The nanobody covers a patch of beta strands and adjoining loops on a DUF7693 domain-containing protein from Halopseudomonas. The strands offer largely nonpolar side chains, while the loops carry histidines, aspartates and a proline. All the structures and binding effects here are predicted by computation, and none has been measured.

Target sequence: MASARDVYQRLKDASLGVVVAHLHDHQRWRDVHSGLVAVEIDGWIVTLNKEAGALDYCAGCLLPDGQQLDSRAWAGRGTDPLELLSVWERARLEQTLAQL

Starting nanobody: EVQLQASGGGLVQAGGSLRLSCAASRSISSFLLMGWYRQAPGKQRELVASITISGYTNYPDSVKGRFAISRDNAENTVYLQMNSLKPEDTAVYYCNTRDRDFAAFWGQGTQVTVSS

Structure prediction before any mutation:
Amino acid sequence: MASARDVYQRLKDASLGVVVAHLHDHQRWRDVHSGLVAVEIDGWIVTLNKEAGALDYCAGCLLPDGQQLDSRAWAGRGTDPLELLSVWERARLEQTLAQL
Amino acid sequence: EVQLQASGGGLVQAGGSLRLSCAASRSISSFLLMGWYRQAPGKQRELVASITISGYTNYPDSVKGRFAISRDNAENTVYLQMNSLKPEDTAVYYCNTRDRDFAAFWGQGTQVTVSS
């Protein structure tokens, strides 16, 4: 069963430049001010929320085999995958996403 | 609101090939994940191929190397090429999509029968 740590690992791998992410069609990452953005990382589709131009929280993901997680899966039982990233990893992730 | 039409099934001898098509009622570039599933009588539906919007594909071991999923955005169609077919591949095959909200849509199935 996929978990917040599995999503964190995908986000970390993206920050290291292992996988090029795709956005859902019309907007580049840097052009989204607020709202949910679906980002594909290594076949995982991760939904990230932006607020006031900044990365906010992870809303969920869809795995390559069709399994689905949402933020309620880690509320009260764990940490949002974005909170598992170090300050450095998060900064690198935002730089990587800004190129999308 | 999304309609999916699967076609291309039929009767084929073991070792043969078939190509299934799944036509969508709207642009397939709007789906995050597309896939093919199959269900034999008395069995649970199982995934046989999936493809993401970026082209990342996934297959279970039972069909890996024999089946290939592809998509054609211009034709709004997803294909399943099935090679080296075995009697165990006999099933109704369904296509499926997931939209931006992860909502699942299913098409009607197409029967594939592989004779020995």

Numbering runs sequentially along each chain, without an antibody scheme. Each step modifies the best design so far, called the reference, and every replacement is in the nanobody.

## Step 1: S54K

Ser54 in CDR2 rests against the target's His22 and hydrogen-bonds to its Glu40. Under S54K, predicted binding is impaired, so Ser54 stays. No reliable pose emerges. Lysine might seem a natural partner for glutamate, but it is probably too long to reproduce a close hydroxyl contact.

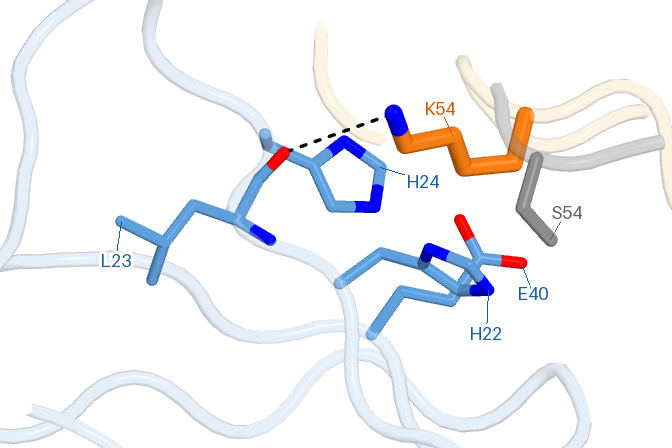
S54K near target His22, His24 and Glu40, with the old side chain gray, the new one orange and target residues blue. Throughout, dashed lines are the polar contacts of just the one model drawn; the text goes by what most predictions agree on, which may be fewer bonds.

## Step 2: Y56S/N58S

In CDR2, Tyr56 lies across the target's Asp42, Gly43 and Pro64, and Asn58 also touches that proline. What Y56S/N58S does to modelled binding is weaken it, and both are dropped. The complex cannot be placed with confidence. Two serines presumably leave too little surface against these loops, though their separate effects are unknown.

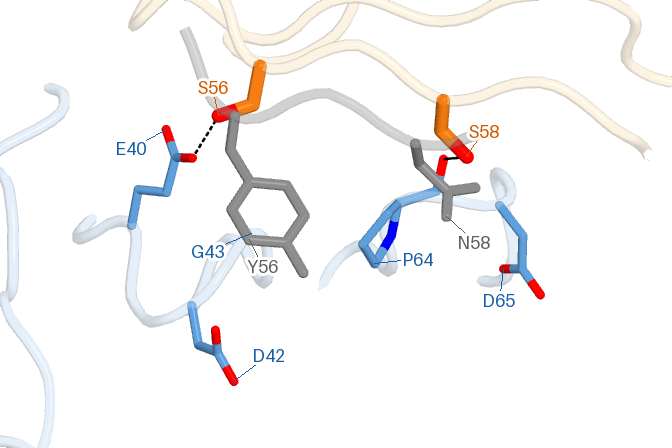
Y56S/N58S beside target Asp42, Gly43 and Pro64.

## Step 3: L33I

Leu33 in CDR1 contacts the target's Leu62. For variant L33I, predicted affinity is higher, making this the new reference.

Ile33 reaches both Ile45 and Leu62 on the target, so its branched shape may suit the nonpolar strands better. Other contacts change too. The nanobody's Asn58 gains a hydrogen bond to the target's Pro64 backbone, and its Arg100 engages target Leu36 and Thr47, while its Arg98 loses a bond to the target's Gly66 backbone. The benefit may therefore be partly indirect.

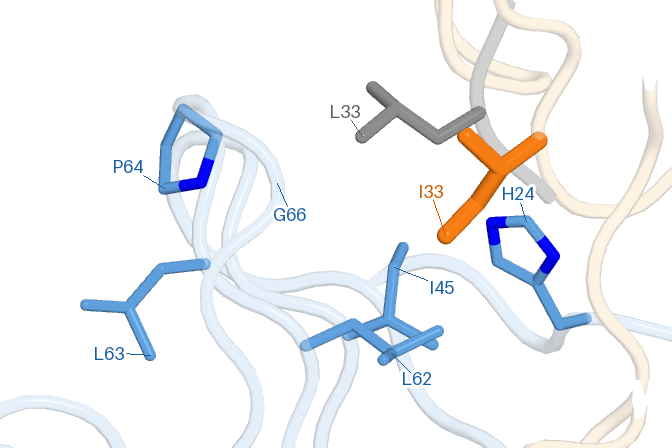
L33I with target Ile45 and Leu62.

## Step 4: I33S/D99I

Let's talk about I33S/D99I. Ile33 sits on the target's Ile45 and Leu62, while Asp99 in CDR3 has no consistent partner. The pair is predicted to hurt binding and is discarded.

Ser33 only grazes those two target residues, and Ile99 finds no lasting contact. The nanobody also loses Ser54's backbone bond to target Glu40 and Arg100's hold on target Leu36 and Thr47. Reduced nonpolar packing is plausible, but Ile99 could also disturb CDR3.

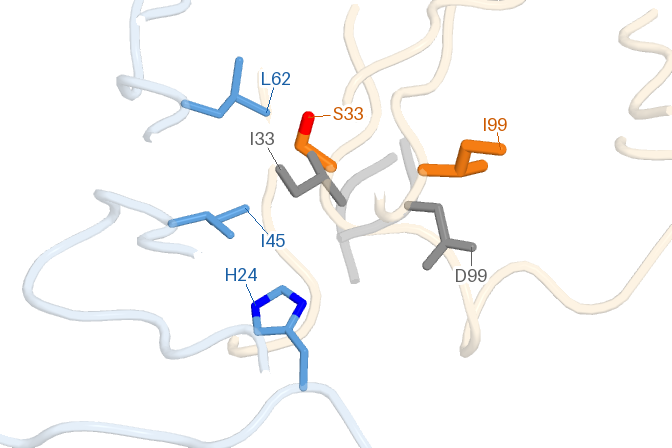
I33S/D99I with target His24, Ile45 and Leu62.

## Step 5: N58Y

Asn58 touches the target's Pro64 and hydrogen-bonds to its backbone. The N58Y variant's computed affinity rises above that of the reference, and Tyr58 is carried forward.

The hydrogen bond disappears, but the ring covers both Pro64 and Asp65 of the target. Aromatic rings pack well against proline, and the broader contact probably outweighs the lost bond.

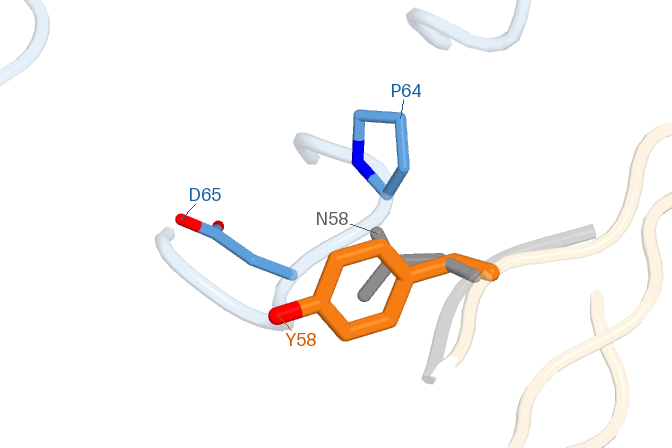
N58Y beside target Pro64 and Asp65.

## Step 6: Y56F

Tyr56 spans the target's Asp42, Gly43 and Pro64. Predicted binding under Y56F is essentially preserved, and the reference keeps tyrosine. Phe56 touches the same residues, suggesting that the ring does the work and the hydroxyl adds little.

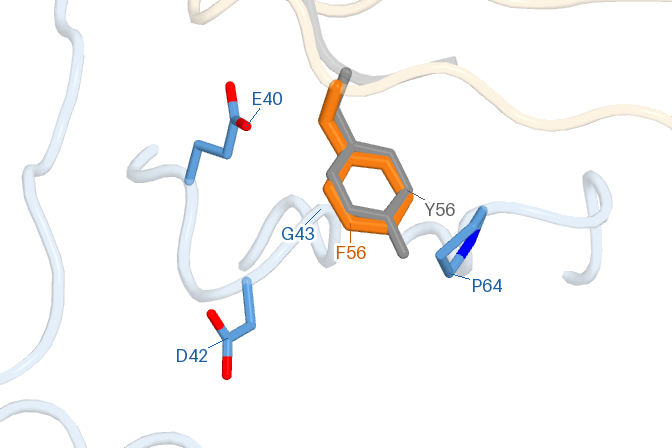
Y56F against target Asp42, Gly43 and Pro64.

## Step 7: S54T/Y56R

Ser54 contacts the target's His22 and Glu40, and Tyr56 covers its Asp42, Gly43 and Pro64. What S54T/Y56R is predicted to do to binding is weaken it sharply. The reference stands.

The nanobody shifts position. Arg56 forms a salt bridge with target Glu40 and bonds to the Gly43 backbone, while Thr54 moves onto target His24 and Ile45. CDR3 gains some packing, but the nanobody's Leu32 loses target His24, Ala38 and Ile45. The salt bridge apparently cannot pay for the disrupted fit, although neither replacement can be blamed alone.

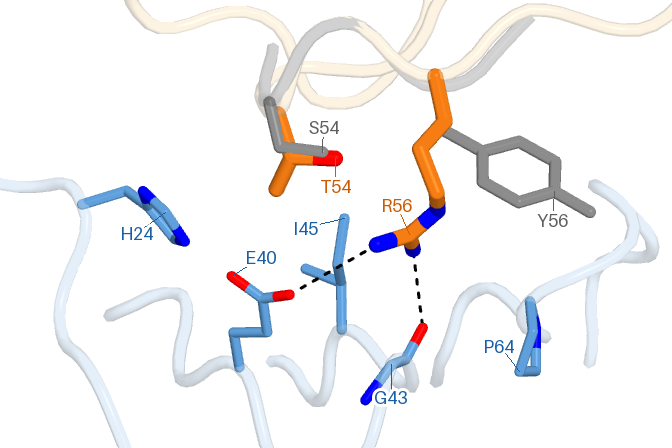
S54T/Y56R near target His24, Glu40, Gly43 and Ile45, with the old binder laid onto the new pose.

## Step 8: F102K

Phe102 in CDR3 lies over the target's Gly60, Cys61, Leu62 and Gln68. With F102K, expected affinity is far lower than the reference's, so phenylalanine stays. There is no dependable pose to inspect. Glycine leaves room for a flat ring to settle against the strand, and a flexible, charged lysine is probably a poor substitute.

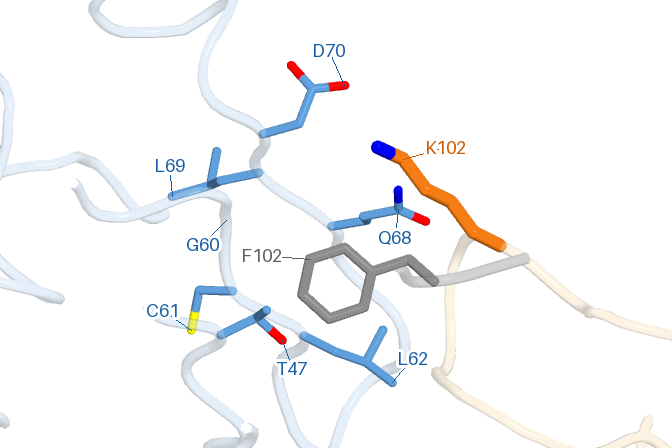
F102K near target Gly60, Cys61, Leu62 and Gln68, with the variant laid onto the earlier design's pose.

## Step 9: R100L

Let's talk about R100L. Arg100 in CDR3 forms a salt bridge with the target's Asp25, touches Leu36 and bonds to its backbone, and uses its own backbone to bond to target Thr47. The replacement hardly changes predicted binding and is not adopted.

Leu100 trades all this for contact with target Ala38, and the nanobody's Phe102 picks up target Ile45 as Ile33 lets go. Either the new packing compensates, or arginine's polar contacts bring little net benefit.

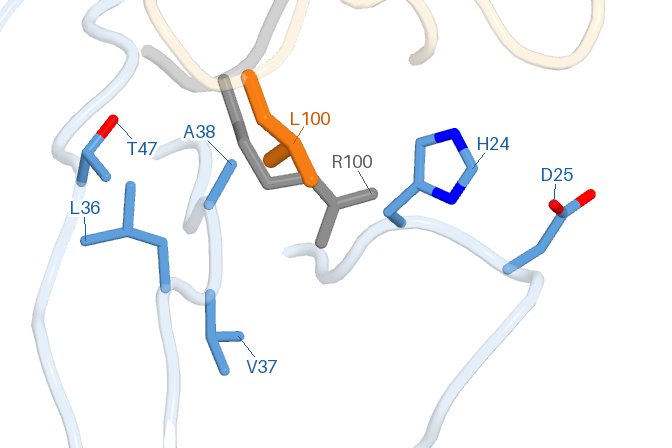
R100L among target Asp25, Leu36, Ala38 and Thr47.

## Step 10: R98N

Arg98 in CDR3 leans on the target's Leu62 and hydrogen-bonds to its Gln68. The R98N variant's predicted affinity stays about level, and the reference is unchanged.

Asn98 keeps the Leu62 contact without the hydrogen bond, which thus looks dispensable. The nanobody's Phe102 gains target Ala59, while Ile33 loses target Ile45 and Leu62, with no apparent net cost.

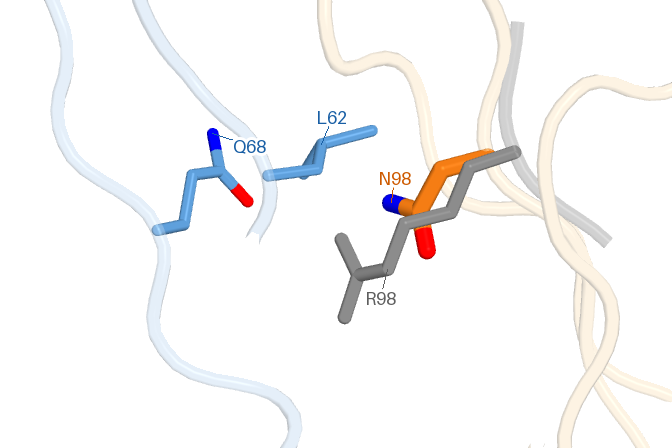
R98N beside target Leu62 and Gln68.

## Step 11: T52Y

Thr52 in CDR2 sits against the target's Glu40 and hydrogen-bonds to it. Modelled binding under T52Y is severely impaired, so threonine remains.

Tyr52 touches target Glu40, Gly43 and Ile45 and bonds to the Gly43 backbone, but no longer bonds to Glu40. Its neighbors suffer too: Ser50 loses its bond to the target's Pro64 backbone, Ser54 loses target His22, and Tyr56 loses target Asp42. The bulky ring probably crowds CDR2 out of its close fit.

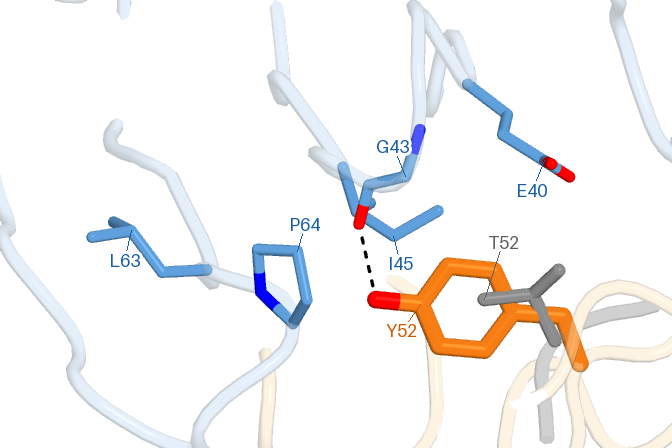
T52Y near target Glu40, Gly43 and Ile45.

## Step 12: I53P

Ile53 in CDR2 touches the target's His24. What I53P does to computed binding is strengthen it, and this variant becomes the reference.

Pro53 keeps the histidine contact, while the nanobody's Thr52 gains target Gly43 and Phe102 gains target Ala59. Proline restricts the backbone, so it may hold CDR2 in a shape that fits.

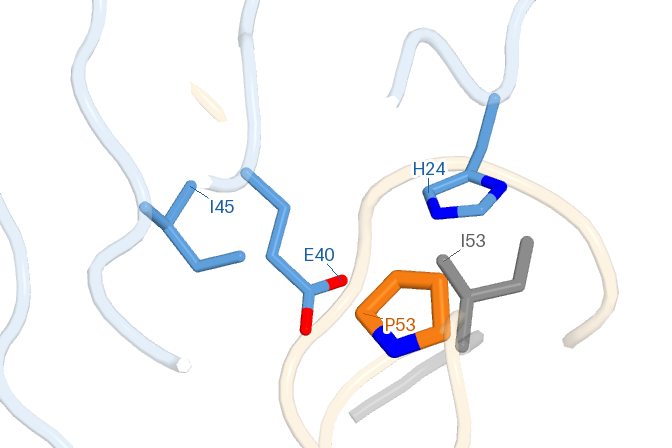
I53P with target His24, Glu40 and Ile45.

## Step 13: Y58S

Tyr58 covers the target's Pro64 and Asp65. For Y58S, predicted affinity is much lower, and tyrosine is retained. Ser58 makes no persistent target contact. Serine, asparagine and tyrosine together suggest that this position rewards enough reach and surface to cover the proline loop.

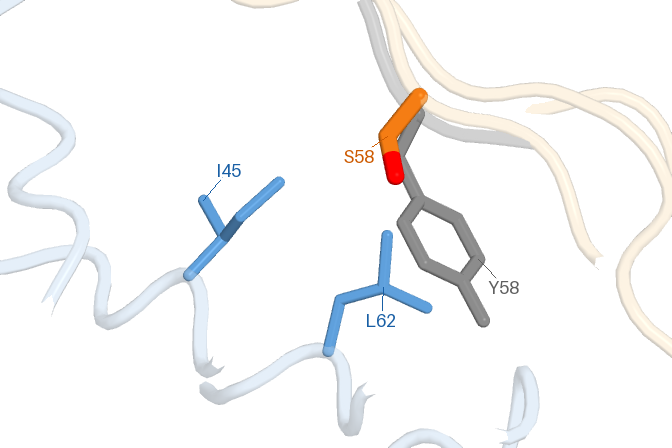
Y58S with target Ile45 and Leu62, the old binder laid onto the new pose.

## Step 14: S54T/R100K

Let's talk about S54T/R100K. Ser54 touches the target's His22 and bonds to its Glu40 through both side chain and backbone, while Arg100 engages target Asp25, Leu36 and Thr47. The pair is predicted to help binding, and both enter the reference.

Thr54 keeps His22 and the side-chain bond, loses the backbone bond, and adds packing against Glu40. Lys100 reproduces arginine's contacts, including the salt bridge. Such small differences do not clearly explain the gain or show which replacement supplies it.

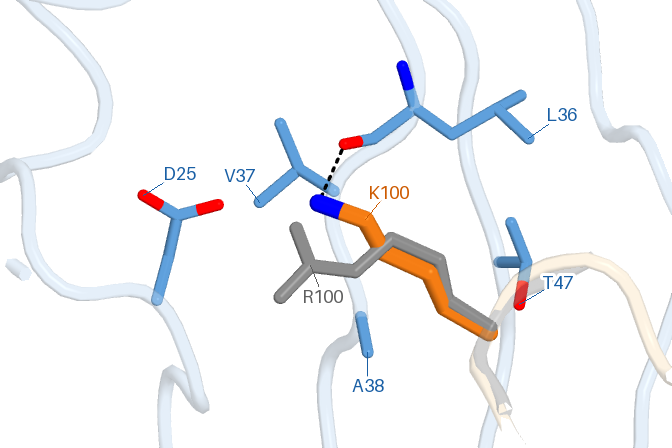
R100K with target Asp25, Leu36 and Thr47.

## Step 15: L32P

Leu32 in CDR1 nestles against the target's His24, Ala38 and Ile45. The L32P variant's expected affinity sinks below the reference's, so leucine stays.

Of those partners Pro32 keeps only Ile45, and the nanobody's Phe102 loses target Thr47. Proline probably lacks the reach to fill this spot and may also distort CDR1.

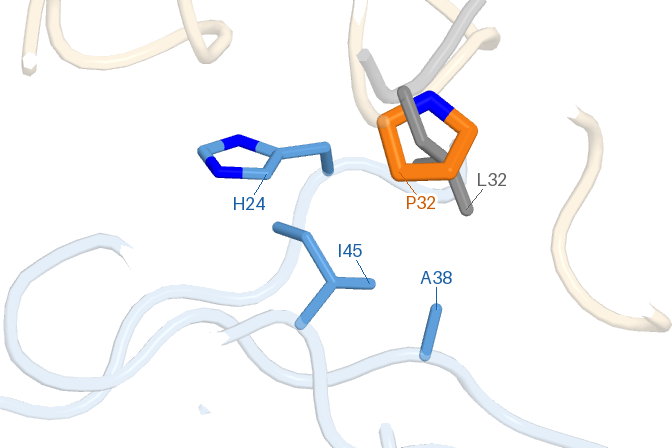
L32P against target His24, Ala38 and Ile45.

## Step 16: D99S

Asp99 only brushes the target's Leu62. Under D99S, predicted binding is roughly preserved, and the reference keeps aspartate. Ser99 is just as peripheral, which suggests that the charge here matters little.

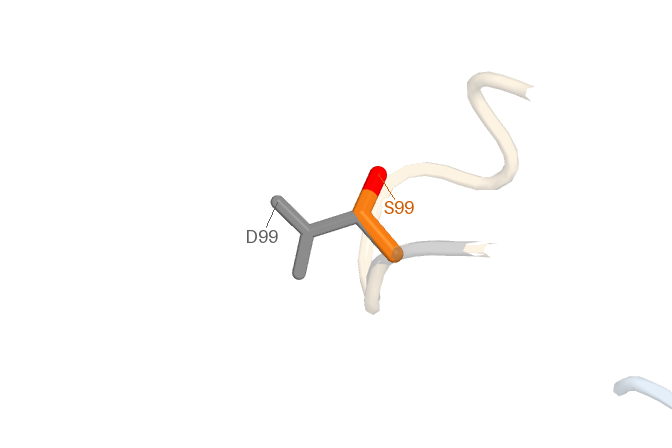
D99S, with no target residue close enough to be drawn.

## Step 17: K100R

Lys100 pairs with the target's Asp25 and also engages its Leu36 and Thr47. What K100R does to modelled binding is weaken it greatly, so lysine stays.

The pose moves, leaving Arg100 just skimming target Met1 and Gln67, and the nanobody's Leu32 loses target His24. This variant amounts to step 14 with S54T alone, so that gain appears to need Lys100. Yet arginine made the same contacts as lysine when position 54 was serine. The preference may depend on Thr54, and the contacts do not reveal why.

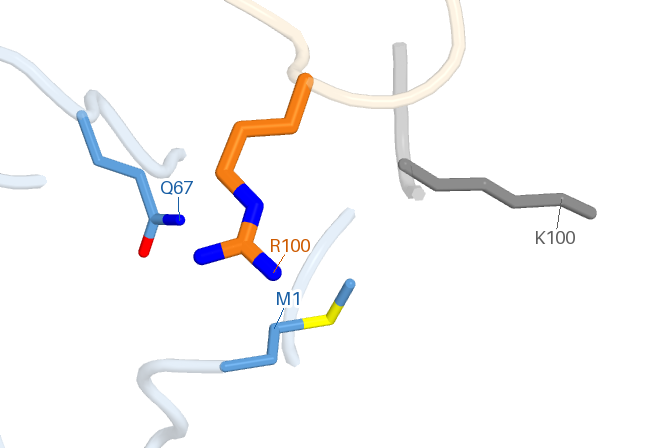
K100R with target Met1 and Gln67, the old binder laid onto the new pose.

## Step 18: T54Q/Y56M

Thr54 touches the target's His22 and bonds to its Glu40, while Tyr56 covers its Asp42, Gly43 and Pro64. For T54Q/Y56M, predicted affinity is far lower, and both are rejected. No trustworthy pose is found. Swapping a compact hydroxyl residue and a ring for flexible chains likely loosens the CDR2 fit, though their shares cannot be separated.

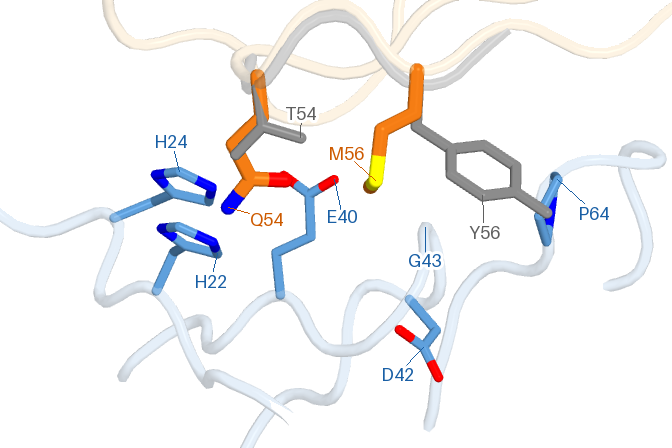
T54Q/Y56M near target His22, Glu40, Asp42, Gly43 and Pro64, with the variant laid onto the earlier design's pose.

## What the target wants

The best design overall comes from step 14 and carries L33I/I53P/S54T/N58Y/R100K. It is predicted to bind far better than the starting nanobody, with a confidently modelled interface.

Final sequence: EVQLQASGGGLVQAGGSLRLSCAASRSISSFLIMGWYRQAPGKQRELVASITPTGYTYYPDSVKGRFAISRDNAENTVYLQMNSLKPEDTAVYYCNTRDKDFAAFWGQGTQVTVSS

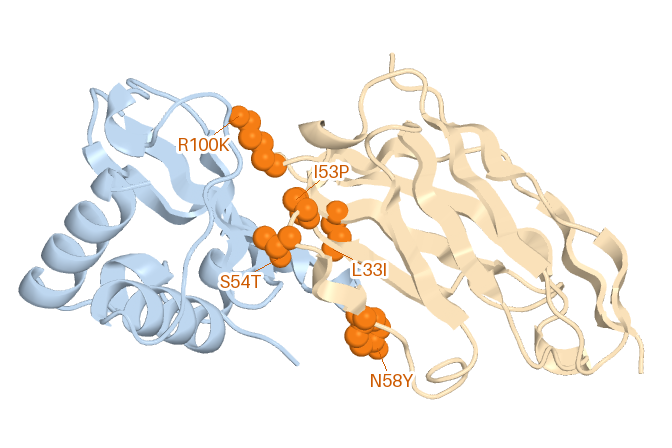
The final complex, with the target pale blue, the binder pale orange and side chains that differ from the start as orange spheres.

In CDR2, the predictions favor small hydroxyl residues at 52 and 54 to bond with the target's Glu40, proline at 53 against its His24, and aromatic rings at 56 and 58 flanking its Pro64. Tyrosine and phenylalanine serve about equally at 56.

On the target's strands, they favor the nanobody's Leu32 over Ala38 and Ile45, and its Phe102 over the Gly60 region. Isoleucine is preferred at 33, although it has no steady contact in the final model. Alongside Thr54, position 100 does best with lysine facing target Asp25, while 98 and 99 tolerate the small polar replacements tried.

The predictions argue against bulk at 52, long side chains at 54, proline at 32, and giving up the rings at 56, 58 or 102. Positive charge added simply because the target has acidic residues is no substitute for a close fit.